User: Which surface of the target, a SIS domain-containing protein from Bacillus, does this antibody Fv cover, and how does it hold on? These are the sequences.
Target: MLAKFFERTQKKKFISKLKDAATIISKTETVIFIGIGSSGTFAEYGARYFSSLGEFSMYIKDWFMPIHADLKNSITIALSVSGENSITMSHIQKLKEKGSKILSITNNEQSTIAKISDFNISYYVTEEFF
Starting VH and VL: VH: QVQLQQSGAELVKPGASVKLSCKASGYTFTGYYMHWVKQRPGQGLEWIGEIRPGRGKTNYNQIFEGKATLTVDKSSTTAYLQLSSLTSEDSAVYYCARAEAFLGYFEYWGQGTSVTVSS VL: DIVMTQSPSSLTVTAGEKVTMTCKSSQSLFFSLLNKDLLTWYQQIPGQPPKLLIYWASYRYSGVPDRFTGSGSGTDFTLTISSVQAEDLAVYYCQNSGPDLVTFGVGTKLELK

This is the structural model for those sequences.
């Protein structure tokens, strides 16, 4: 009973955040995807998928090149399961410095990446252990 | 310094069209939505719609569909509101306002343009 | 569409009094990605464009005096002026400031005796 109530509450919260995310993404000019390892594979797929829908979208692969563009018109979707990947944190900082808004997708809303993001969507909630 | 400078007052006849301008300066024009708001004398504020200058994407309040047309000229950093088929109901002050790219609270407002429709 | 209902339509008070006005939305203004209510308050002094006072229901915009306090959540919101001054004579509008549709309340007019 308690576990089932908790699962329904998490699903409603998650779905509400997904709807809000879709809304803000629809208002942006550019969608940037970032992620490392398997998160990088999903990020690259995400960029290709959004491009197929007619959005101007990209996955950033080469981080040794300086970013000179003004990114105030963009949202960056940062994929990190743990939310603790230091390379992804470094990439977020570079994009934030250029004006991009960060939407992170993590397994923990209390993670470092979640906390430094402008927006966060997390599947797991830390308060379920009662 | 962010500044929104609107065009001067208009006196127009019923049935005509008018095009109001809002010259933006002090920020990256394509990075922010431009909104338009109507205020009839002694009345409240009515949202007309928004335009993102980059791709020119618009979103209108449904009561202004067919009445209002929002456009931009990126080279002059100017937003436009065109009003068609003017009636006395269109006599108002029209404001442009700039919001953050994603959220609709307006930090900066133009001074307003008065439109008077008289027969 | 989200309807914004403000009350009262007008207030007449003495300088130094505490003033409270309300704004009710027909739907929740809670935005889950920010964990904030997207409710905005504006002040409009006669002959001037509106001026941003409060955003996200309770956050004072830069330069707004401490006597202005926004509160409330969900569908019920309040603007309080702790000690009204002569310069506060204006109309106060609430606004649904969500990313899709923008709607305004009809305003609360503040007058001094």
């Amino acid at each position: 009973m308690l576990a089932k109530f908790f699962e329904r509450t998490q699903k409603k919260k998650f779905i509400s955040k997904l709807k809000d995310a879709a809304t803000i993404i629809s208002k942006t000019e550019t969608v940037i995807f970032i992620g490392i390892g398997s998160s990088g594979t999903f990020a690259e797929y995400g960029a290709r998928y959004f491009s197929s829908l007619g959005e101007f979208s990209m996955y950033i692969k080469d981080w040794f090149m300086p970013i000179h563009a003004d990114l105030k018109n963009s949202i960056t979707i940062a994929l990190s399961v743990s939310g603790e990947n230091s390379i992804t944190m470094s990439h977020i900082q570079k994009l934030k410095e250029k004006g991009s808004k960060i939407l992170s997708i993590t397994n923990n809303e209390q993670s470092t990446i979640a906390k430094i993001s402008d927006f966060n969507i997390s599947y797991y909630v830390t308060e379920e252990f009662f | 310094q962010v500044q929104l400078q609107q065009s001067g007052a208009e006196l127009v006849k019923p049935g005509a069209s008018v095009k109001l301008s809002c010259k933006a300066s002090g920020y990256t024009f394509t990075g922010y939505y431009m909104h338009w708001v109507k205020q009839r004398p002694g009345q409240g504020l009515e949202w007309i719609g928004e335009i993102r200058p980059g791709r020119g994407k618009t979103n209108y309040n449904q009561i202004f569909e067919g009445k209002a047309t929002l456009t931009v000229d990126k080279s002059s950093t100017t937003a436009y509101l065109q009003l068609s088929s003017l009636t006395s109901e269109d006599s108002a002050v029209y404001y442009c306002a700039r919001a953050e790219a994603f959220l609709g609270y307006f930090e900066y407002w133009g001074q307003g343009t008065s439109v008077t429709v008289s027969s | 569409d989200i309807v914004m209902t403000q009350s009262p339509s007008s207030l007449t008070v003495t300088a130094g009094e505490k003033v409270t006005m309300t704004c009710k939305s027909s739907q929740s203004l809670f935005f889950s990605l920010l964990n904030k209510d997207l409710l905005t308050w504006y002040q409009q002094i006669p002959g001037q464009p509106p001026k941003l006072l409060i955003y996200w229901a309770s956050y004072r915009y830069s330069g707004v005096p401490d006597r202005f306090t926004g509160s409330g959540s969900g569908t019920d919101f309040t603007l309080t002026i702790s000690s009204v001054q002569a310069e506060d004579l204006a109309v106060y509008y609430c606004q649904n400031s969500g990313p899709d549709l923008v709607t305004f309340g009809v305003g609360t007019k503040l007058e001094l005796k």

Advisor: The Fv covers a patch built from helix, strand and loop residues. Its middle is largely nonpolar, with Ala21, Ile24, Phe119 and Ile121 of the target, and around it lie charged residues such as Lys17, Asp20, Lys27, Glu29 and Lys101. VL brings its long CDR-L1 loop to the nonpolar part: Leu33 rests on Asp20, Ala21, Phe119 and Ile121, while Phe31 touches Asp20 and Ile24. VH works more on the charged rim, where Glu50 forms a salt bridge with Lys27 and Arg52 forms one with Glu29. VH Phe102, in CDR-H3, lies against Ile24, Thr28 and Lys101. Residues are numbered sequentially along each chain. Both the structures and the verdicts on binding come from computation; none of it has been measured.

User: Start with VL Ser32 in CDR-L1. What does S32I do?

Advisor: Predicted binding is essentially unchanged, so the starting design remains the baseline. Ser32 hydrogen-bonds to target Ser16 and touches Ser16 and Lys17, and its backbone bonds to Asp20. Ile32 keeps the backbone bond and both neighbors, adds contact with Lys13, and gives up the hydrogen bond to Ser16. The likely reading is a trade: more nonpolar surface, one less polar interaction.

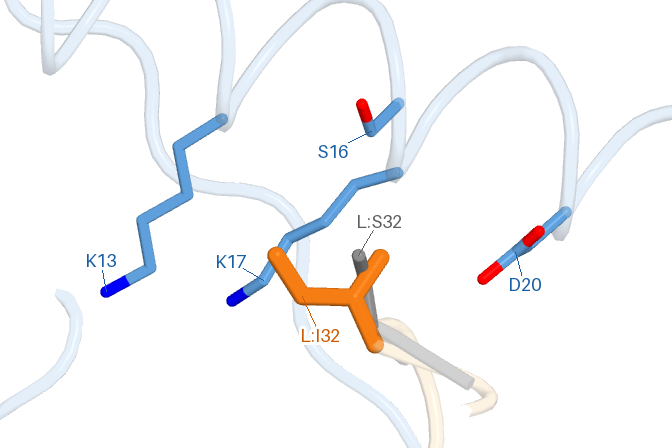
VL S32I beside target residues Lys13, Ser16, Lys17 and Asp20, with the old side chain gray, the new one orange and the target's residues blue. Here and below, any dashes link polar atoms that lie close in one sampled model; the text goes by what most predictions agree on, which may be fewer bonds.

User: And in CDR-L3, VL D100P?

Advisor: This variant is also level with the baseline, which stays in place. Asp100 makes only slight contact with target Thr23, whereas Pro100 rests against it. Elsewhere, VH Tyr33, Arg52 and Arg55 pick up contacts with Asn73, Lys27 and Phe56, but VH Thr28 loses its hydrogen bond to Asp70 and VL Pro99 loses its backbone bond to Lys27. These gains and losses may roughly cancel.

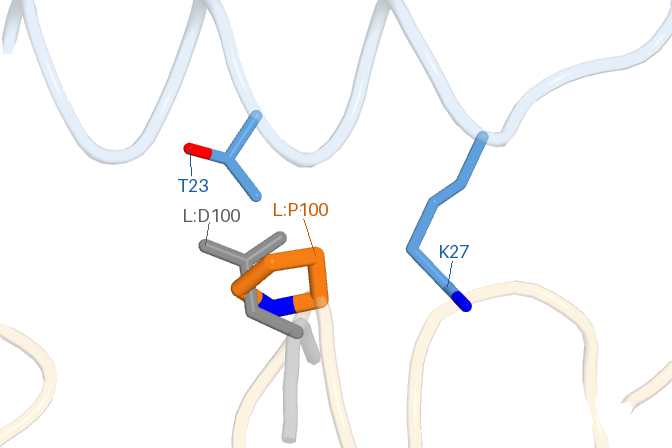
VL D100P near target residues Thr23 and Lys27.

User: Now VL Leu33, the CDR-L1 residue on the nonpolar patch. What about L33H?

Advisor: It is computed to be strongly unfavorable, and the baseline is kept. Leu33 has a backbone hydrogen bond to Asp20 and a side chain set against Asp20, Ala21, Phe119 and Ile121. For His33 the model gives no placement reliable enough to read contacts from, so what replaces them is unknown. One plausible inference is that a more polar side chain suits this largely nonpolar spot poorly.

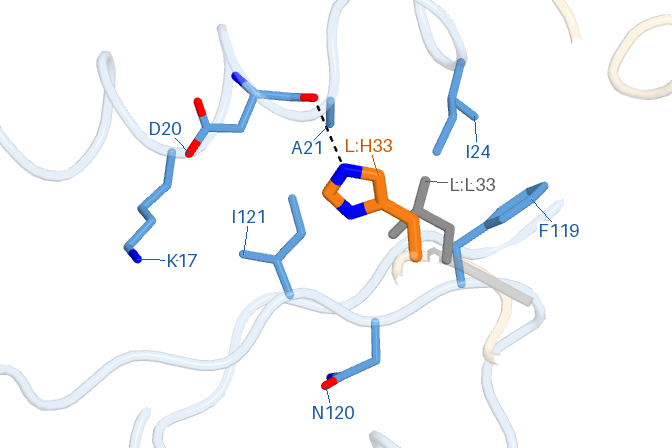
VL L33H at the patch formed by target residues Lys17, Asp20, Ala21, Ile24, Phe119, Asn120 and Ile121.

User: Back at VL position 32, what does S32Y do?

Advisor: Predicted binding is stronger, and this variant becomes the baseline. Tyr32 gives up Ser32's hydrogen bond to target Ser16, keeps the backbone bond to Asp20, and lies against Lys13, Ser16 and Lys17. Ile32 has that same set of contacts without a predicted gain, so the contact list alone doesn't explain the result. A possible difference is aromaticity: a tyrosine ring can interact favorably with positively charged lysines in a way isoleucine cannot.

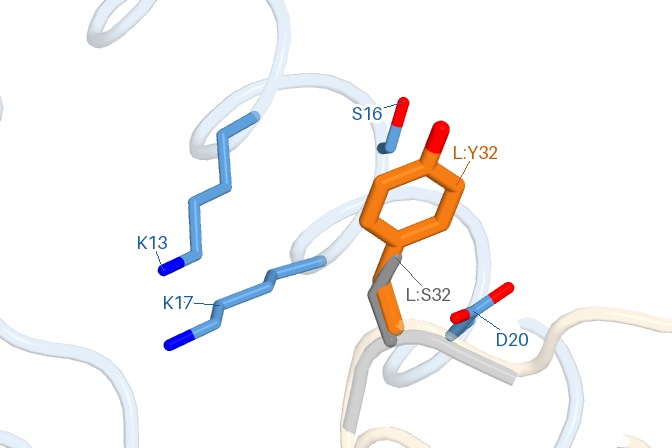
VL S32Y beside target residues Lys13, Ser16, Lys17 and Asp20.

User: With Tyr32 in place, what happens in CDR-H3 when VH carries A101E/L103F?

Advisor: The pair brings a further predicted gain and is carried forward, so the baseline now holds VL Tyr32 with VH Glu101 and Phe103. Neither Ala101 nor Leu103 has a steady contact with the target. Glu101 forms a salt bridge with Lys101 and lies along it, while Phe103 reaches Ile24 and Phe119. The neighboring VH Phe102 also gains contact with Phe119. On the debit side, VH Thr28 loses its hydrogen bond to Asp70 and VH Arg55 its salt bridge with Glu29. Opposite charges and added aromatic surface plausibly help, but the mutations come together, so neither can claim the gain.

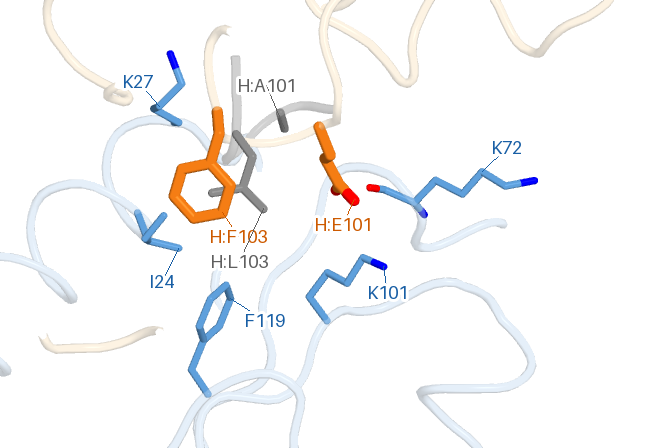
VH A101E/L103F near target residues Ile24, Lys27, Lys72, Lys101 and Phe119.

User: Next, a variant that spans both chains: VH F102Y with VL D100L.

Advisor: The prediction is a tie with the baseline, which doesn't move. Phe102 touches target Ile24, Thr28, Lys101 and Phe119. Tyr102 keeps the first three, adds Lys27 and a hydrogen bond to Thr28, and loses Phe119. In VL, Leu100 rests on Thr23, where Asp100 has only a marginal contact. The new polar bond may be offset by the lost aromatic contact, though two mutations at once leave that open.

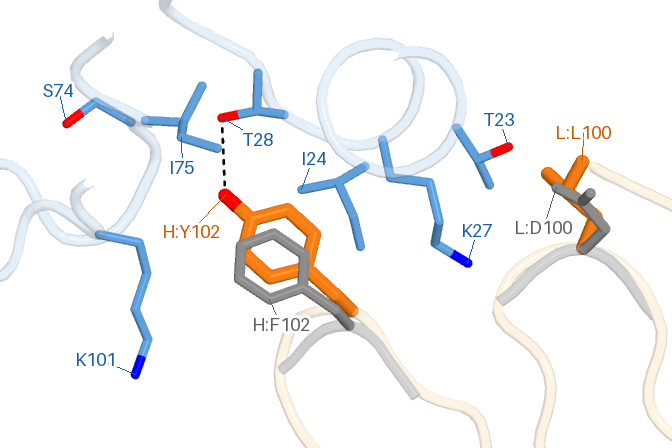
VH F102Y/VL D100L, with target residues Thr23, Ile24, Lys27, Thr28, Ser74, Ile75 and Lys101.

User: What about VH Glu50 in CDR-H2, changed by E50W?

Advisor: Predicted binding is weaker, and the baseline keeps its glutamate. Glu50 forms a salt bridge with target Lys27; Trp50 still lies against that lysine but carries no charge to pair with it. VH Phe102 gains a backbone hydrogen bond to Lys27, while VL Pro99 loses its side-chain contact there. The likely reason for the loss is that a large aromatic surface doesn't make up for the missing negative charge.

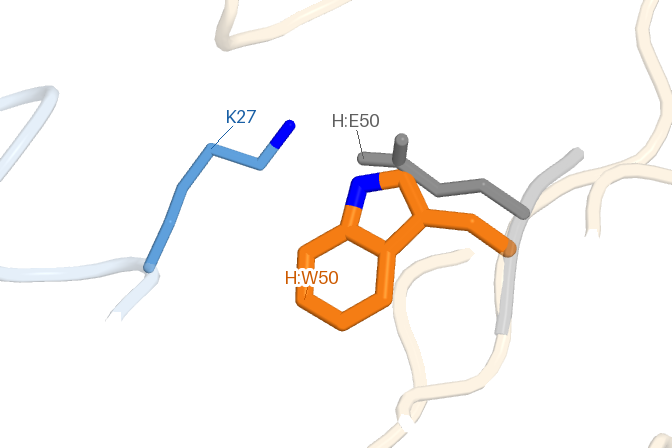
VH E50W facing target residue Lys27.

User: Does VH F102Y behave differently when paired with VL F30L, in CDR-L1?

Advisor: No difference from the baseline is predicted, and the baseline stands. Tyr102 shows the same exchange as before: contact with target Lys27 and a hydrogen bond to Thr28 come in, and contact with Phe119 goes out. VL position 30 has no steady contact with the target as either phenylalanine or leucine. It seems that the hydroxyl at VH 102 is tolerated rather than useful, although the pairing prevents a clean test.

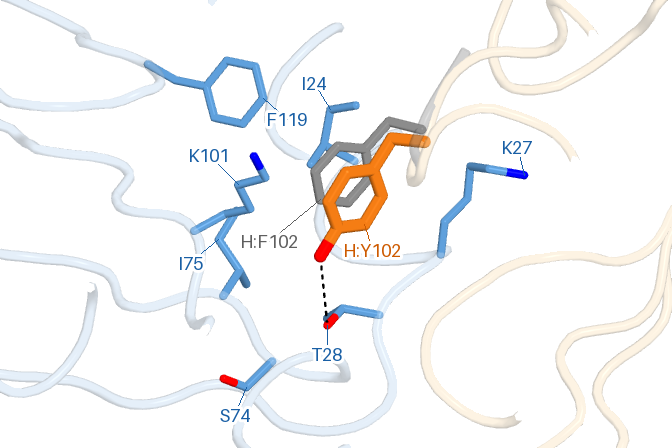
VH F102Y near target residues Ile24, Lys27, Thr28, Ser74, Ile75, Lys101 and Phe119.

User: Try CDR-H2 and CDR-L1 together: VH R55L with VL L33G.

Advisor: A large predicted loss follows, and the baseline is retained. VH Arg55 hydrogen-bonds to target Glu29 through both its backbone and its side chain; Leu55 only rests against Glu29. VL Gly33 loses the backbone bond to Asp20 and all of Leu33's side-chain contacts, leaving a backbone-to-backbone bond with Asn120. VH Glu101 and Phe103 also lose their contacts along Lys101 and Ile24. Glycine has no side chain to fill the nonpolar patch, which probably matters, but this variant can't divide the loss between its two mutations.

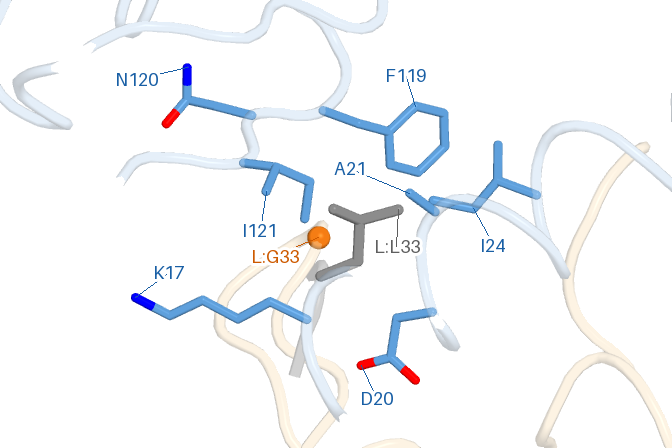
VL L33G at target residues Lys17, Asp20, Ala21, Ile24, Phe119, Asn120 and Ile121.

User: And VH R55H/E101T, which changes CDR-H2 and CDR-H3?

Advisor: Predicted binding holds level, so nothing is carried forward. His55 keeps the backbone hydrogen bond to target Glu29 and stays against it, but the bond from Arg55's side chain is gone. Thr101 has neither the salt bridge with Lys101 nor the contact along it, and only grazes Lys72. VH Thr28 regains a hydrogen bond to Asp70, which may compensate in part. Otherwise the contacts don't explain why losing a salt bridge costs so little here.

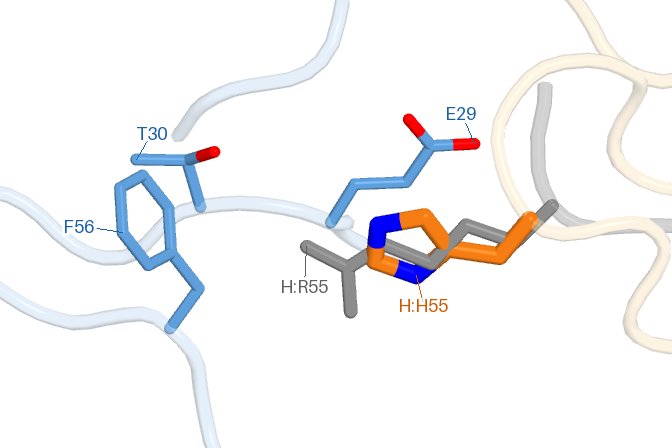
VH R55H near target residues Glu29, Thr30 and Phe56.

User: What does VL D100L do by itself?

Advisor: It is computed to be neutral, and the baseline remains. Leu100 rests against target Thr23, which Asp100 only just meets, and no other contact changes. A single added contact with a small residue is probably worth little.

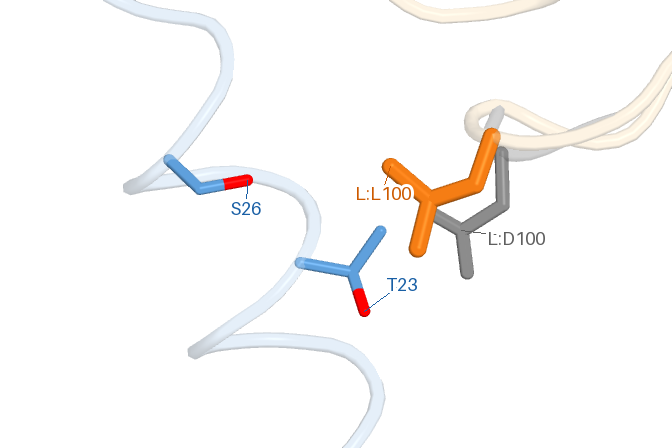
VL D100L near target residues Thr23 and Ser26.

User: VH Gly31 sits in CDR-H1, near the target's loops. What about G31Y?

Advisor: The model sees no real change in binding, and the baseline is untouched. Gly31 has only a faint contact with target Asn73. Tyr31 hydrogen-bonds to Asp70 and lies against Asp70 and Lys72, yet VH Phe103 loses its contact with Phe119. The new contacts at the rim may be paid for by that loss nearer the nonpolar patch.

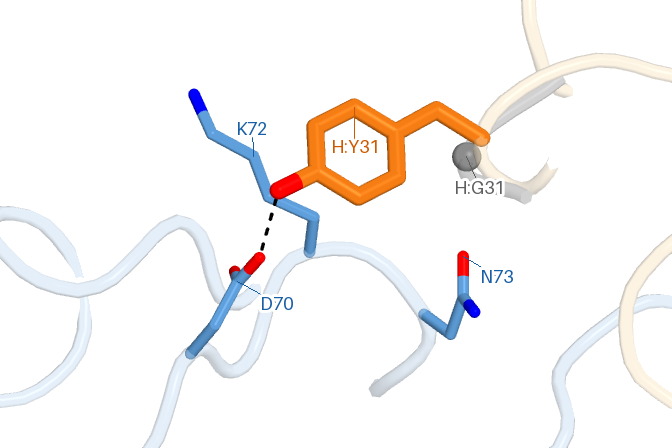
VH G31Y near target residues Asp70, Lys72 and Asn73.

User: Now VH Y33F/F103H, joining CDR-H1 and CDR-H3.

Advisor: Here predicted binding is weaker, and the baseline keeps Tyr33 and Phe103. Tyr33 rests on target Lys27 and its side chain hydrogen-bonds to that residue's backbone; Phe33 keeps only the resting contact. His103 has no steady contact, so those of Phe103 with Ile24 and Phe119 vanish. VH Glu101 also loses its contact along Lys101, while VH Arg55 regains a salt bridge with Glu29. Losing a hydroxyl and a nonpolar ring plausibly hurts, but the share of each is unknown.

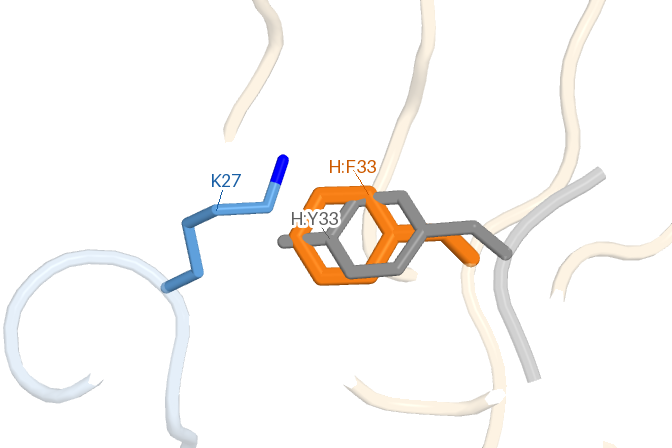
VH Y33F beside target residue Lys27.

User: Would a smaller nonpolar residue at VH 31 act differently? Take G31V.

Advisor: It comes out on a par with the baseline, which is kept. Val31 rests against target Lys72, where Gly31 has little more than a brush with Asn73. Meanwhile VH Glu101 loses its contact along Lys101, and VH Phe103 loses Phe119. As with Tyr31, a modest local gain seems to be balanced by losses in CDR-H3.

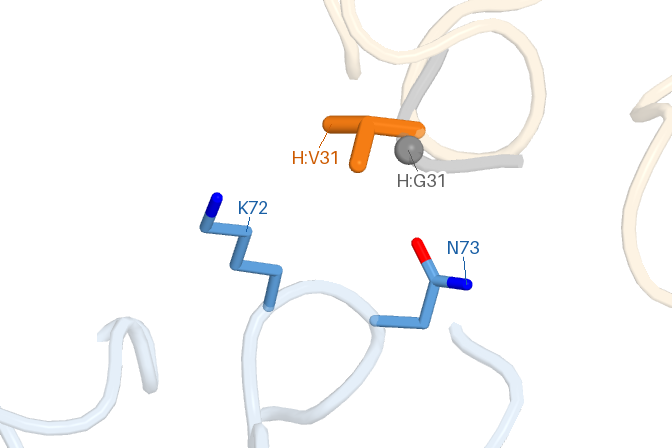
VH G31V near target residues Lys72 and Asn73.

User: And a larger nonpolar residue at VL 33, with L33F?

Advisor: This is computed to be highly unfavorable, and the baseline stays. On paper Phe33 looks well placed: it keeps Leu33's backbone bond to target Asp20 and every side-chain contact, and adds Ile24 and Leu103. VH Arg52 even gains a salt bridge with Glu29, though Glu101 and Phe102 lose contacts with Lys101 and Phe119. The contacts don't account for so large a loss; the ring may simply be too big for the space leucine fills.

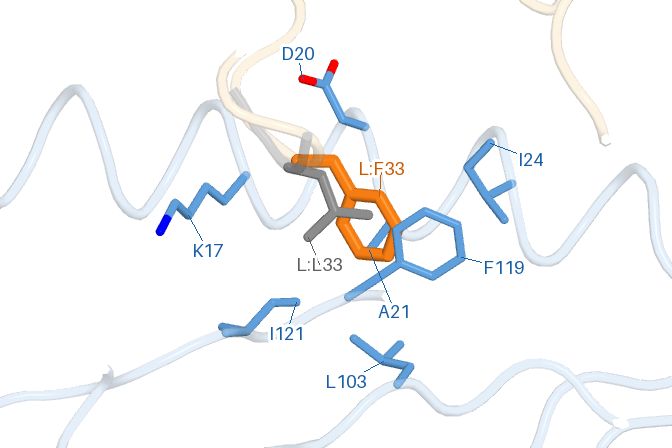
VL L33F among target residues Lys17, Asp20, Ala21, Ile24, Leu103, Phe119 and Ile121.

User: Which design is the overall best, then, and how does it compare with the start?

Advisor: The best is the baseline carrying VL S32Y and VH A101E/L103F. Its predicted binding is far stronger than that of the starting design, although the model is only moderately confident in its interface.
Final VH and VL: VH: QVQLQQSGAELVKPGASVKLSCKASGYTFTGYYMHWVKQRPGQGLEWIGEIRPGRGKTNYNQIFEGKATLTVDKSSTTAYLQLSSLTSEDSAVYYCARAEEFFGYFEYWGQGTSVTVSS VL: DIVMTQSPSSLTVTAGEKVTMTCKSSQSLFFYLLNKDLLTWYQQIPGQPPKLLIYWASYRYSGVPDRFTGSGSGTDFTLTISSVQAEDLAVYYCQNSGPDLVTFGVGTKLELK

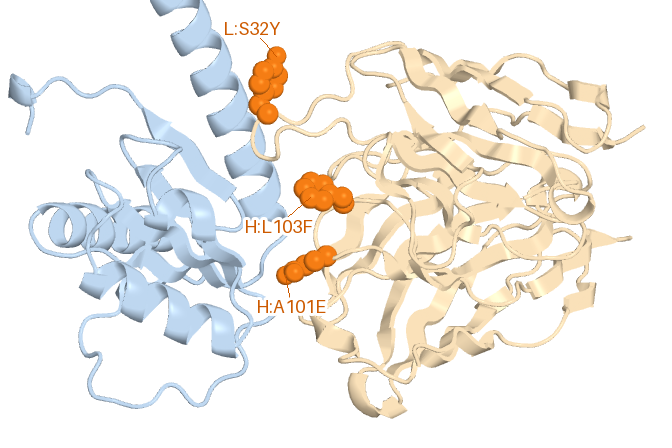
The whole final complex, with the target pale blue, the binder pale orange, and the side chains that differ from the start shown as orange spheres.

User: What does this target want from a binder?

Advisor: Above all, the predictions favor leucine at VL 33, against target Ala21, Phe119 and Ile121. Histidine and phenylalanine are each far worse there, and glycine is too in a paired variant, so both polarity and a change of size look risky. Next to it, at VL 32, they favor tyrosine beside Lys13 and Lys17; isoleucine only matches the original serine.

In VH, they favor a negative charge at position 50 to pair with Lys27, which tryptophan can't replace. Keeping Tyr33 on Lys27 and Phe103 on Ile24 and Phe119 also looks sensible, though those two are weakened only together. Glu101 offers a salt bridge to Lys101, but its value is uncertain: it arrives with Phe103, and threonine, paired with R55H, costs nothing clear.

Other positions look more forgiving. VH 102 appears to accept phenylalanine or tyrosine, VH 31 takes glycine, valine or tyrosine, and VL 100 takes aspartate, proline or leucine, all without a clear predicted change. At VH 55, histidine seems tolerable in its pair, while leucine remains unresolved.

What to avoid, on these predictions, is disturbing VL Leu33, removing the charge that faces Lys27, or counting contacts as if each were a gain. Several variants add contacts at the rim and bind no better in the model, and L33F adds them at the center and fares far worse.